# Fitting a minibinder to a DUF6916 domain

A tyrosine, side by side with another on a beta strand, marks this site on a DUF6916 domain-containing protein from Undibacterium. Every structure and binding outcome here comes from computation, not experiment.

Target sequence: MTISLSLFQAHTGSCFDIFFDNQQQLRLQLQEVSQKPCEPGYQAFSLLFFCDGIYQLEQNTYPLQHPELGENMIFLVPVAQQGTGVLYQATYYIKAE

Starting 81-residue binder: QNLRLSGFGSRGYVVNASTFLFEQFLESYDLSDEEKKKLIKLFRKKAPKAYERIKESYEGDPDFPFVVFKEVLEELKSLLQ

Co-folded model of the target and the binder:
Amino acid sequence: MTISLSLFQAHTGSCFDIFFDNQQQLRLQLQEVSQKPCEPGYQAFSLLFFCDGIYQLEQNTYPLQHPELGENMIFLVPVAQQGTGVLYQATYYIKAE
Amino acid sequence: QNLRLSGFGSRGYVVNASTFLFEQFLESYDLSDEEKKKLIKLFRKKAPKAYERIKESYEGDPDFPFVVFKEVLEELKSLLQ
């Protein structure tokens, strides 16, 4: 699946899953897709994912599974606590469609 | 919503995120692995200085990594074709 701003905008609010070897699963909700200023011919945007629970993922690239988008390797950075969970940001600067 | 994000204020996180933006930007150029590695190294050397220059204006701002990226890119543009 080719990553793009419009692809993630169409799935705002939906959930992605990370599956670990010990049969543990974390569910991340895509809460926000924010377009950013960029050079002509590019698209720049950020994604905010929310994962409830105290467990905090380290900054890394994770295989996020989605029922419509399939598997996408997404570089996640933990950026804040929100209520009982953690917000993660992914950042993109790629060629426009 | 004015969300305060502790990771956005962190020098390490901002530099890493802005470096990743630069890596993605470089994919549009026809560069060897060696050339990319050199440019990324130079970016990582300059990014902390850019962070320090603007942190008072962007503390807690989710745009922080994009601004660092833009500032360093302007310094490096003459090296890109």
């Amino acid at each position: 699946m080719t990553i793009s701003l419009s692809l993630f905008q169409a799935h705002t609010g939906s959930c992605f899953d990370i599956f670990f070897d010990n049969q543990q699963q974390l569910r991340l909700q895509l809460q926000e897709v924010s377009q950013k200023p960029c050079e002509p011919g590019y698209q720049a945007f950020s994604l905010l994912f929310f994962c409830d629970g105290i467990y905090q993922l380290e900054q890394n690239t994770y295989p996020l599974q989605h029922p419509e988008l399939g598997e996408n390797m997404i570089f996640l950075v933990p950026v804040a606590q929100q209520g009982t969970g953690v917000l993660y940001q992914a950042t993109y600067y790629i060629k426009a469609e | 919503q004015n969300l305060r994000l502790s990771g956005f204020g962190s020098r390490g996180y901002v530099v890493n995120a802005s470096t990743f933006l630069f890596e993605q930007f470089l994919e549009s150029y026809d560069l060897s692995d060696e050339e990319k590695k050199k440019l990324i190294k130079l970016f990582r050397k300059k990014a902390p200085k850019a962070y320090e220059r603007i942190k008072e204006s962007y503390e807690g701002d989710p745009d922080f990594p994009f601004v660092v990226f833009k500032e360093v890119l302007e310094e490096l543009k003459s090296l890109l074709q």

The binder's first and third helices lie against the target's strands, around target Tyr92 and Tyr93. Mutations are always in the binder, and each candidate is compared with the current lead, initially the starting design.

## Arg4 to Lys, Tyr13 to Asp, Asp63 to Ile

Arg4 grazes target Ala80, Tyr13 rests on target Val77, and Asp63 forms a salt bridge with target Lys36. Can all three change?

The candidate is a poorer predicted binder, with no reliable pose. Losing both a greasy contact and a charge pair may be why.

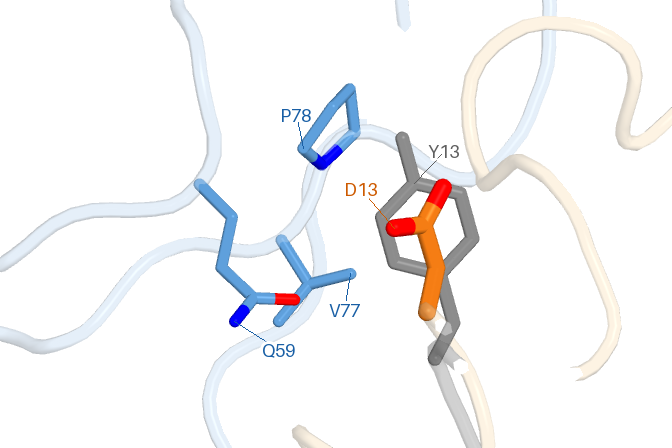
Tyr13 to Asp near Val77, with the old side chain gray, the new one orange and target residues blue. In every panel, a dashed line is a polar contact in that particular model; only those that persist from model to model count as bonds in the text.

## Gln24 to Met, Glu74 to Lys

Gln24 hydrogen-bonds to the backbone of target Thr91 and Tyr93, while Glu74 sits near the like-charged target Glu39. Is removing that repulsion worth giving up those bonds?

This is a poorer predicted binder, and its placement is uncertain. Methionine cannot replace the amide's bonds, which may outweigh any relief.

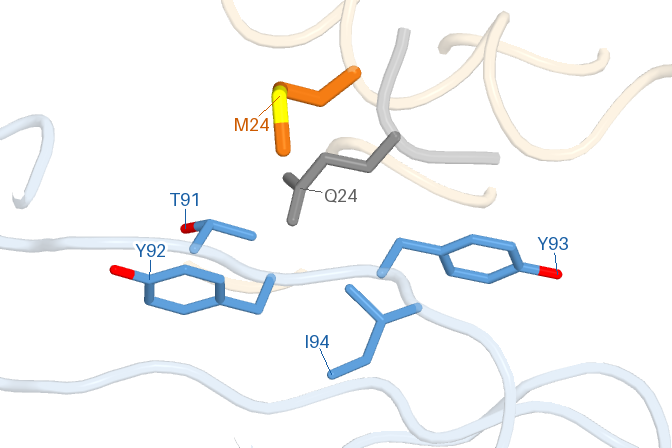
Gln24 to Met beside target Thr91 through Ile94.

## Leu5 to Val, Asp63 to Ala

Will smaller side chains do where Leu5 meets target Ala80 and Asp63 meets target Lys36?

They give a poorer predicted binder without a dependable pose. Shorter reach or the missing charge could be responsible.

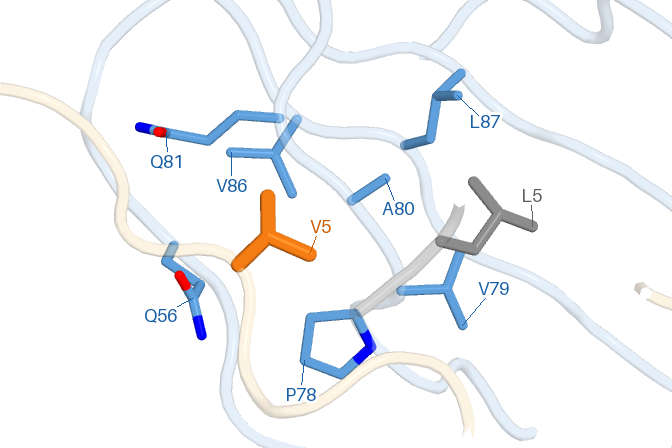
Leu5 to Val near target Val79, Ala80 and Gln81.

## Leu21 to Met, Ser28 to Thr, Lys77 to Arg

Leu21 covers target Thr91 through Tyr93, Ser28 hydrogen-bonds to target Tyr42, and Lys77 pairs with target Glu39. What do three conservative mutations do?

The result is a far poorer predicted binder. With no trustworthy pose, the cause stays unclear.

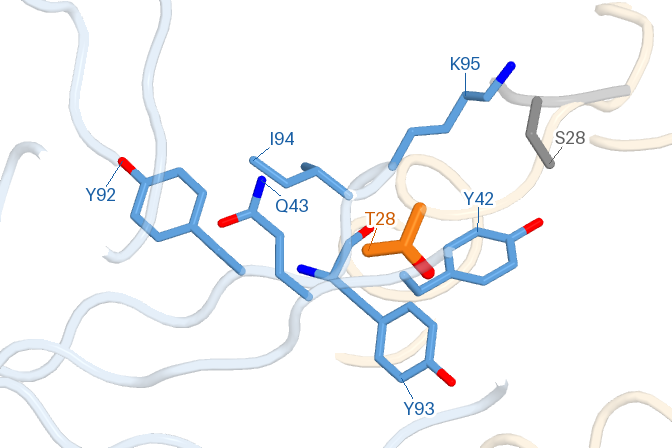
Ser28 to Thr near target Tyr42 and Lys95.

## Leu5 to Phe, Pro62 to Leu

In the binder's loops, Leu5 leans on target Ala80 and Pro62 brushes target Gln89. Is there room for more?

This far better predicted binder becomes the current lead. Phe5 spreads across target Tyr55, Pro78 through Gln81, and Val86. Leu62 reaches target Leu48 and Val79, and its backbone bonds to target Gln89. Both probably bury more nonpolar surface, though their shares cannot be separated.

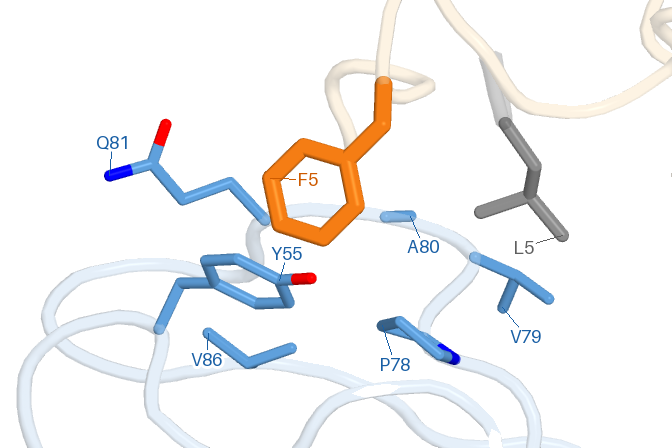
Leu5 to Phe among target Tyr55, Pro78 and Val86.

## Arg4 to Asp, Phe20 to Val, Leu62 to Gly

Arg4 skims target Val79 and Ala80, Phe20 lies on target Phe75, and Leu62 covers target Leu48 and Val79. Can these positions shrink?

The candidate is a far poorer predicted binder, with no settled pose, plausibly because two hydrophobic patches lose their cover.

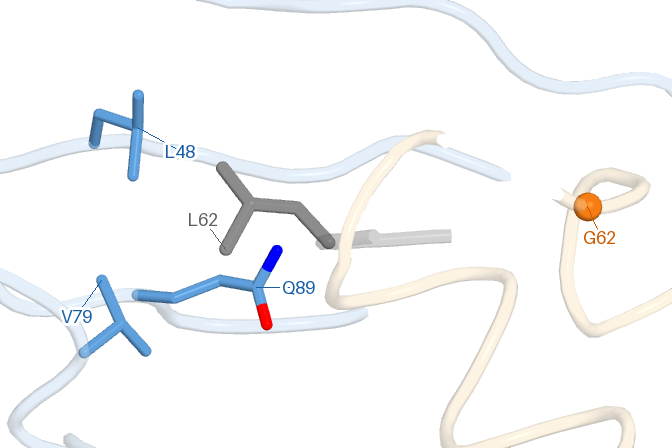
Leu62 to Gly near target Leu48, Val79 and Gln89.

## Gln24 to Asn, Leu62 to Ile, Lys77 to Glu

Gln24 bonds to the target backbone, Leu62 nestles against target Leu48, Val79 and Gln89, and Lys77 attracts target Glu39. How much depends on these?

It is about as good a predicted binder, and the current lead stays. Asn24 touches only target Tyr92, Ile62 only target Val79, and Glu77 faces a like charge. New hydrogen bonds from binder Tyr13 and Tyr29 may compensate.

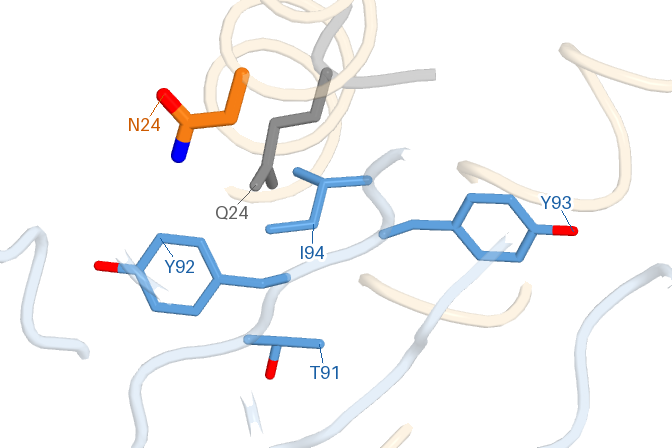
Gln24 to Asn beside target Tyr92 and Tyr93.

## Phe8 to Leu, Phe20 to Tyr, Phe66 to Ile

Phe8 contacts target Val79, Phe20 target Phe75, and Phe66 target Lys36, Ala44, Ser46 and Thr91. Are these rings replaceable?

Out comes a far poorer predicted binder that cannot be placed reliably. Phe66 has the broadest footprint, so its loss is one suspect.

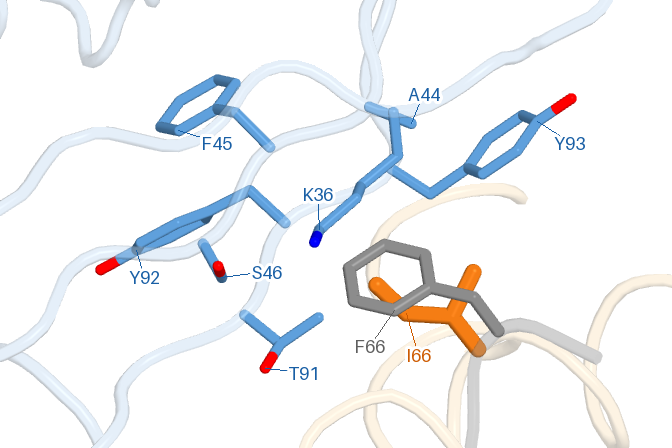
Phe66 to Ile near target Lys36, Ala44 and Thr91.

## Tyr13 to Leu, Phe25 to Met, Ser28 to Phe

Tyr13 touches target Val77, Phe25 lies against target Tyr42 and Tyr93, and Ser28 bonds to that same Tyr42. What if the rings are redistributed?

This makes a poorer predicted binder. Leu13 adds target Gln59 and Phe28 adds target Ile94 and Lys95, but Met25 keeps only target Tyr93. Both hydrogen bonds from positions 25 and 28 to target Tyr42 vanish, a possible cause.

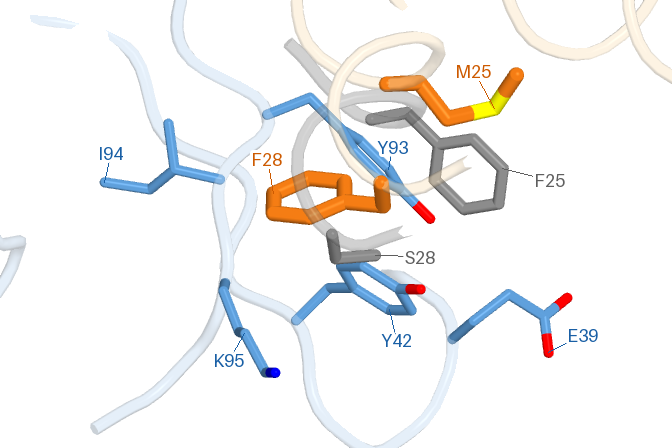
Ser28 to Phe and Phe25 to Met near target Tyr42 and Tyr93.

## Gln1 to Glu, Leu3 to Met, Leu62 to Arg

Gln1 has no steady partner, Leu3 pairs backbones with target Gln81, and Leu62 covers target Leu48 and Val79. Does added charge help?

The candidate is a poorer predicted binder. Glu1 stays free, Met3 loses the backbone bond, and Arg62 abandons its patch for target Glu32. That salt bridge apparently cannot repay the losses.

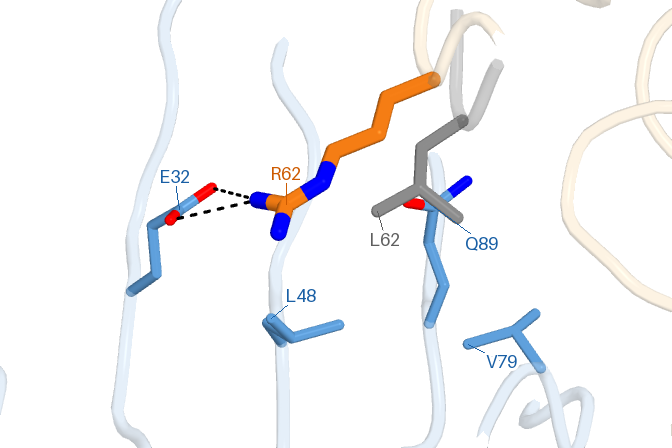
Leu62 to Arg near target Glu32, Leu48 and Val79.

## Leu3 to Ile, Phe25 to Leu, Leu62 to Phe

What if all three stay hydrophobic, given that Leu3 bonds to target Gln81, Phe25 meets target Tyr42 and Tyr93, and Leu62 meets target Leu48 and Val79?

A far poorer predicted binder results. Most contacts survive, although Leu25 loses its backbone bond to target Tyr42, so they hardly explain the drop.

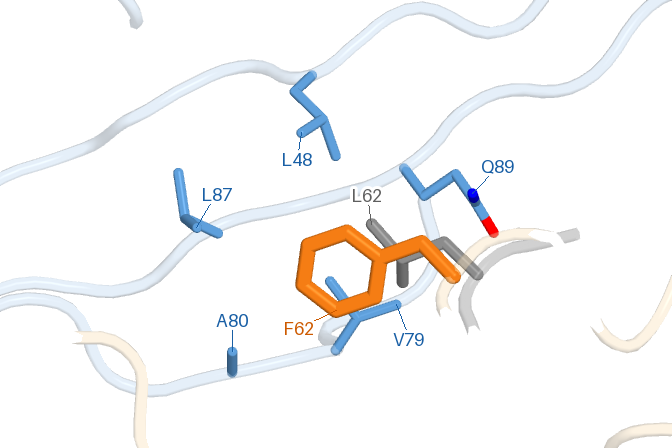
Leu62 to Phe near target Leu48, Val79 and Ala80.

## Asp63 to Gln, Phe66 to Leu, Phe69 to Tyr

On the third helix, Asp63 and Phe66 both engage target Lys36, and Phe69 touches target Tyr93. Will similar side chains serve?

They yield a far poorer predicted binder with no convincing pose. Removing both the charge and the ring beside target Lys36 may be too much.

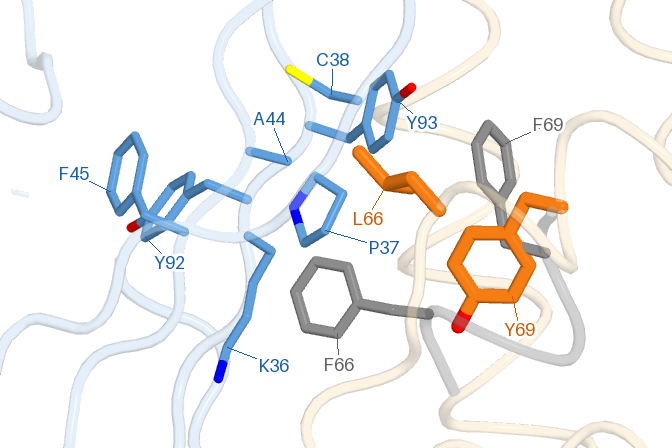
Phe66 to Leu and Phe69 to Tyr near target Lys36 and Tyr93.

## Gly9 to Gln, Gly12 to Lys, Leu21 to Phe

Neither glycine has a steady partner, while Leu21 covers target Thr91 through Tyr93. Can the first helix take more bulk?

This is a better predicted binder and the new current lead. The pose shifts: Phe21 meets target Phe75, Val77 and Thr91, binder Arg4 bonds to target Gln81 and Gly83, and binder Phe5 sheds several contacts. Gln9 and Lys12 make no steady contact, but replacing flexible glycines may stabilize the helix.

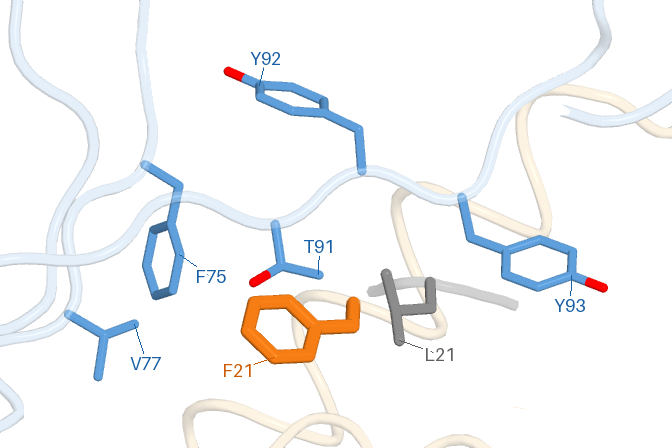
Leu21 to Phe near target Phe75, Val77 and Thr91.

## Asn16 to Asp, Phe21 to Leu, Asp63 to Tyr

Asn16 bonds to target Gln59, Phe21 reaches target Phe75 and Val77, and Asp63 pairs with target Lys36. How does moving the acid and the ring turn out?

The candidate is a far poorer predicted binder. Asp16 keeps its bond, Leu21 returns to target Thr91 through Tyr93, and Tyr63 bonds to target Glu32 and Ser34. The lost salt bridge is a plausible cause.

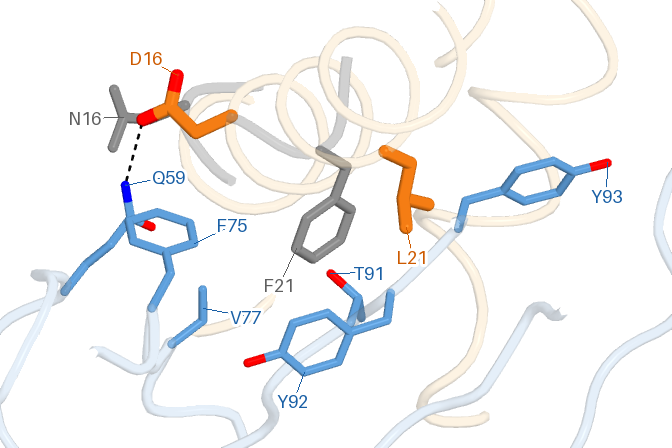
Phe21 to Leu and Asn16 to Asp near target Gln59 and Tyr93.

## Asn16 to Gly, Phe20 to His, Phe21 to Leu

Asn16 bonds to target Gln59, and both phenylalanines press on target Phe75. What does trimming all three do?

It produces a better predicted binder, which takes over as current lead. Gly16 gives up the bond, His20 keeps a ring on target Phe75, and Leu21 again covers target Thr91 through Tyr93. Smaller residues may let the helix seat better. Leucine's return is therefore unlikely to explain the previous result alone.

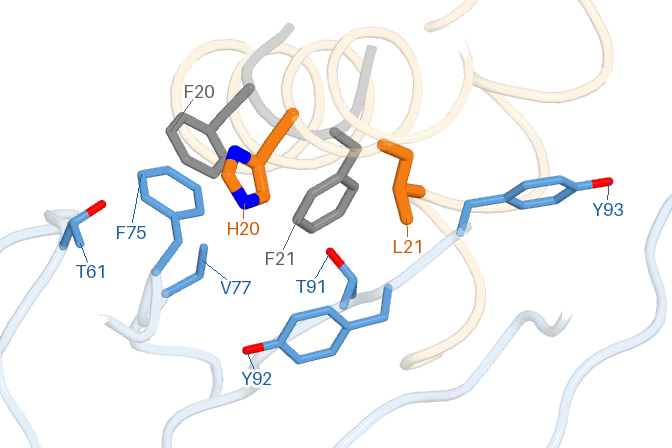
Phe21 to Leu and Phe20 to His near target Phe75 and Tyr93.

## Leu3 to Lys, Glu74 to Arg, Lys77 to Arg

Leu3 now lacks a steady partner, while Glu74 and Lys77 flank target Glu39. Does more positive charge suit this acid?

The outcome is a far poorer predicted binder with no reliable pose. Simple charge matching does not explain it.

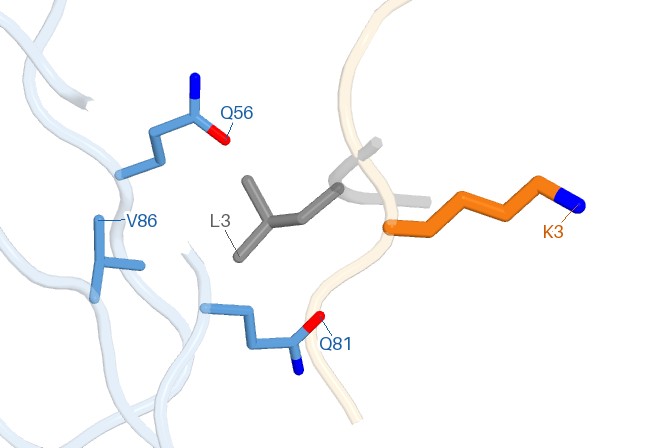
Leu3 to Lys near target Gln56, Gln81 and Val86.

## Lys12 to Gln, Leu21 to Met, Tyr29 to Ala

Lys12 now pairs with target Glu58, Leu21 covers target Thr91 through Tyr93, and Tyr29 grazes target Tyr42. Can the binder spare a salt bridge and a ring?

This better predicted binder becomes the current lead. Gln12 only brushes target Gln59, Ala29 has no steady contact, and Met21 keeps leucine's partners. Binder Phe25 regains its bond to target Tyr42 and binder Phe66 reaches target Phe45, suggesting a closer fit. Methionine's earlier poor showing probably depended on its surroundings.

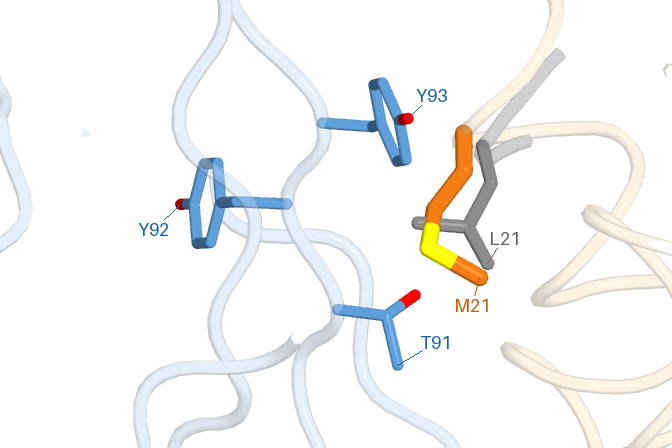
Leu21 to Met against target Thr91, Tyr92 and Tyr93.

## Asn2 to Lys, Phe66 to Trp

Asn2 skims target Gln81, and Phe66 sits among target Lys36, Phe45, Ser46 and Thr91. Does a larger ring fit?

The candidate is a far poorer predicted binder. Lys2 has no steady partner, and Trp66 trades target Phe45, Ser46 and Thr91 for Ala44 and Tyr93, perhaps too bulky for the original seat.

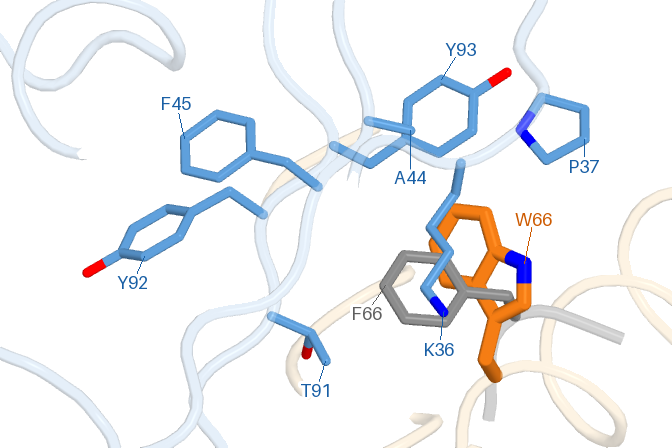
Phe66 to Trp near target Lys36, Ala44 and Tyr93.

## What this target wants

The best design, the one that introduces Gln12, Met21 and Ala29, is a far better predicted binder than the start, with a confidently modelled interface.

Final sequence: QNLRFSGFQSRQYVVGASTHMFEQFLESADLSDEEKKKLIKLFRKKAPKAYERIKESYEGDLDFPFVVFKEVLEELKSLLQ

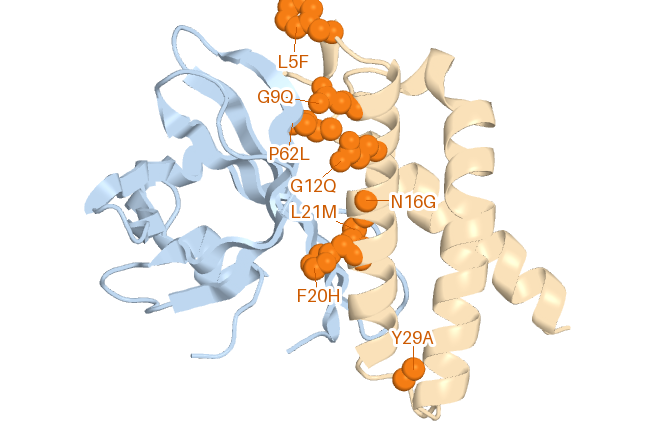
The final complex, with the target pale blue, the binder pale orange and side chains changed from the start as orange spheres.

Since mutations come in groups, each preference is an inference. Around target Tyr93, the predictions favor binder Met21 or Leu21, rings at 25 and 69, and Gln24 for backbone bonding, though Asn24 appears tolerable. Binder Ser28 offers a hydroxyl to target Tyr42, while binder Tyr13 and His20 lay rings on target Val77 and Phe75.

They also favor a medium aliphatic side chain at binder position 62, facing target Val79, and Asp63 with Phe66 beside target Lys36. Binder Phe5 arrives with the large gain but is not among the final design's main contacts.

The predictions argue against removing the acid at 63, resizing the phenylalanines at 25 and 66, putting glycine, arginine or phenylalanine at 62, and adding positive charge at 74 merely to match target Glu39.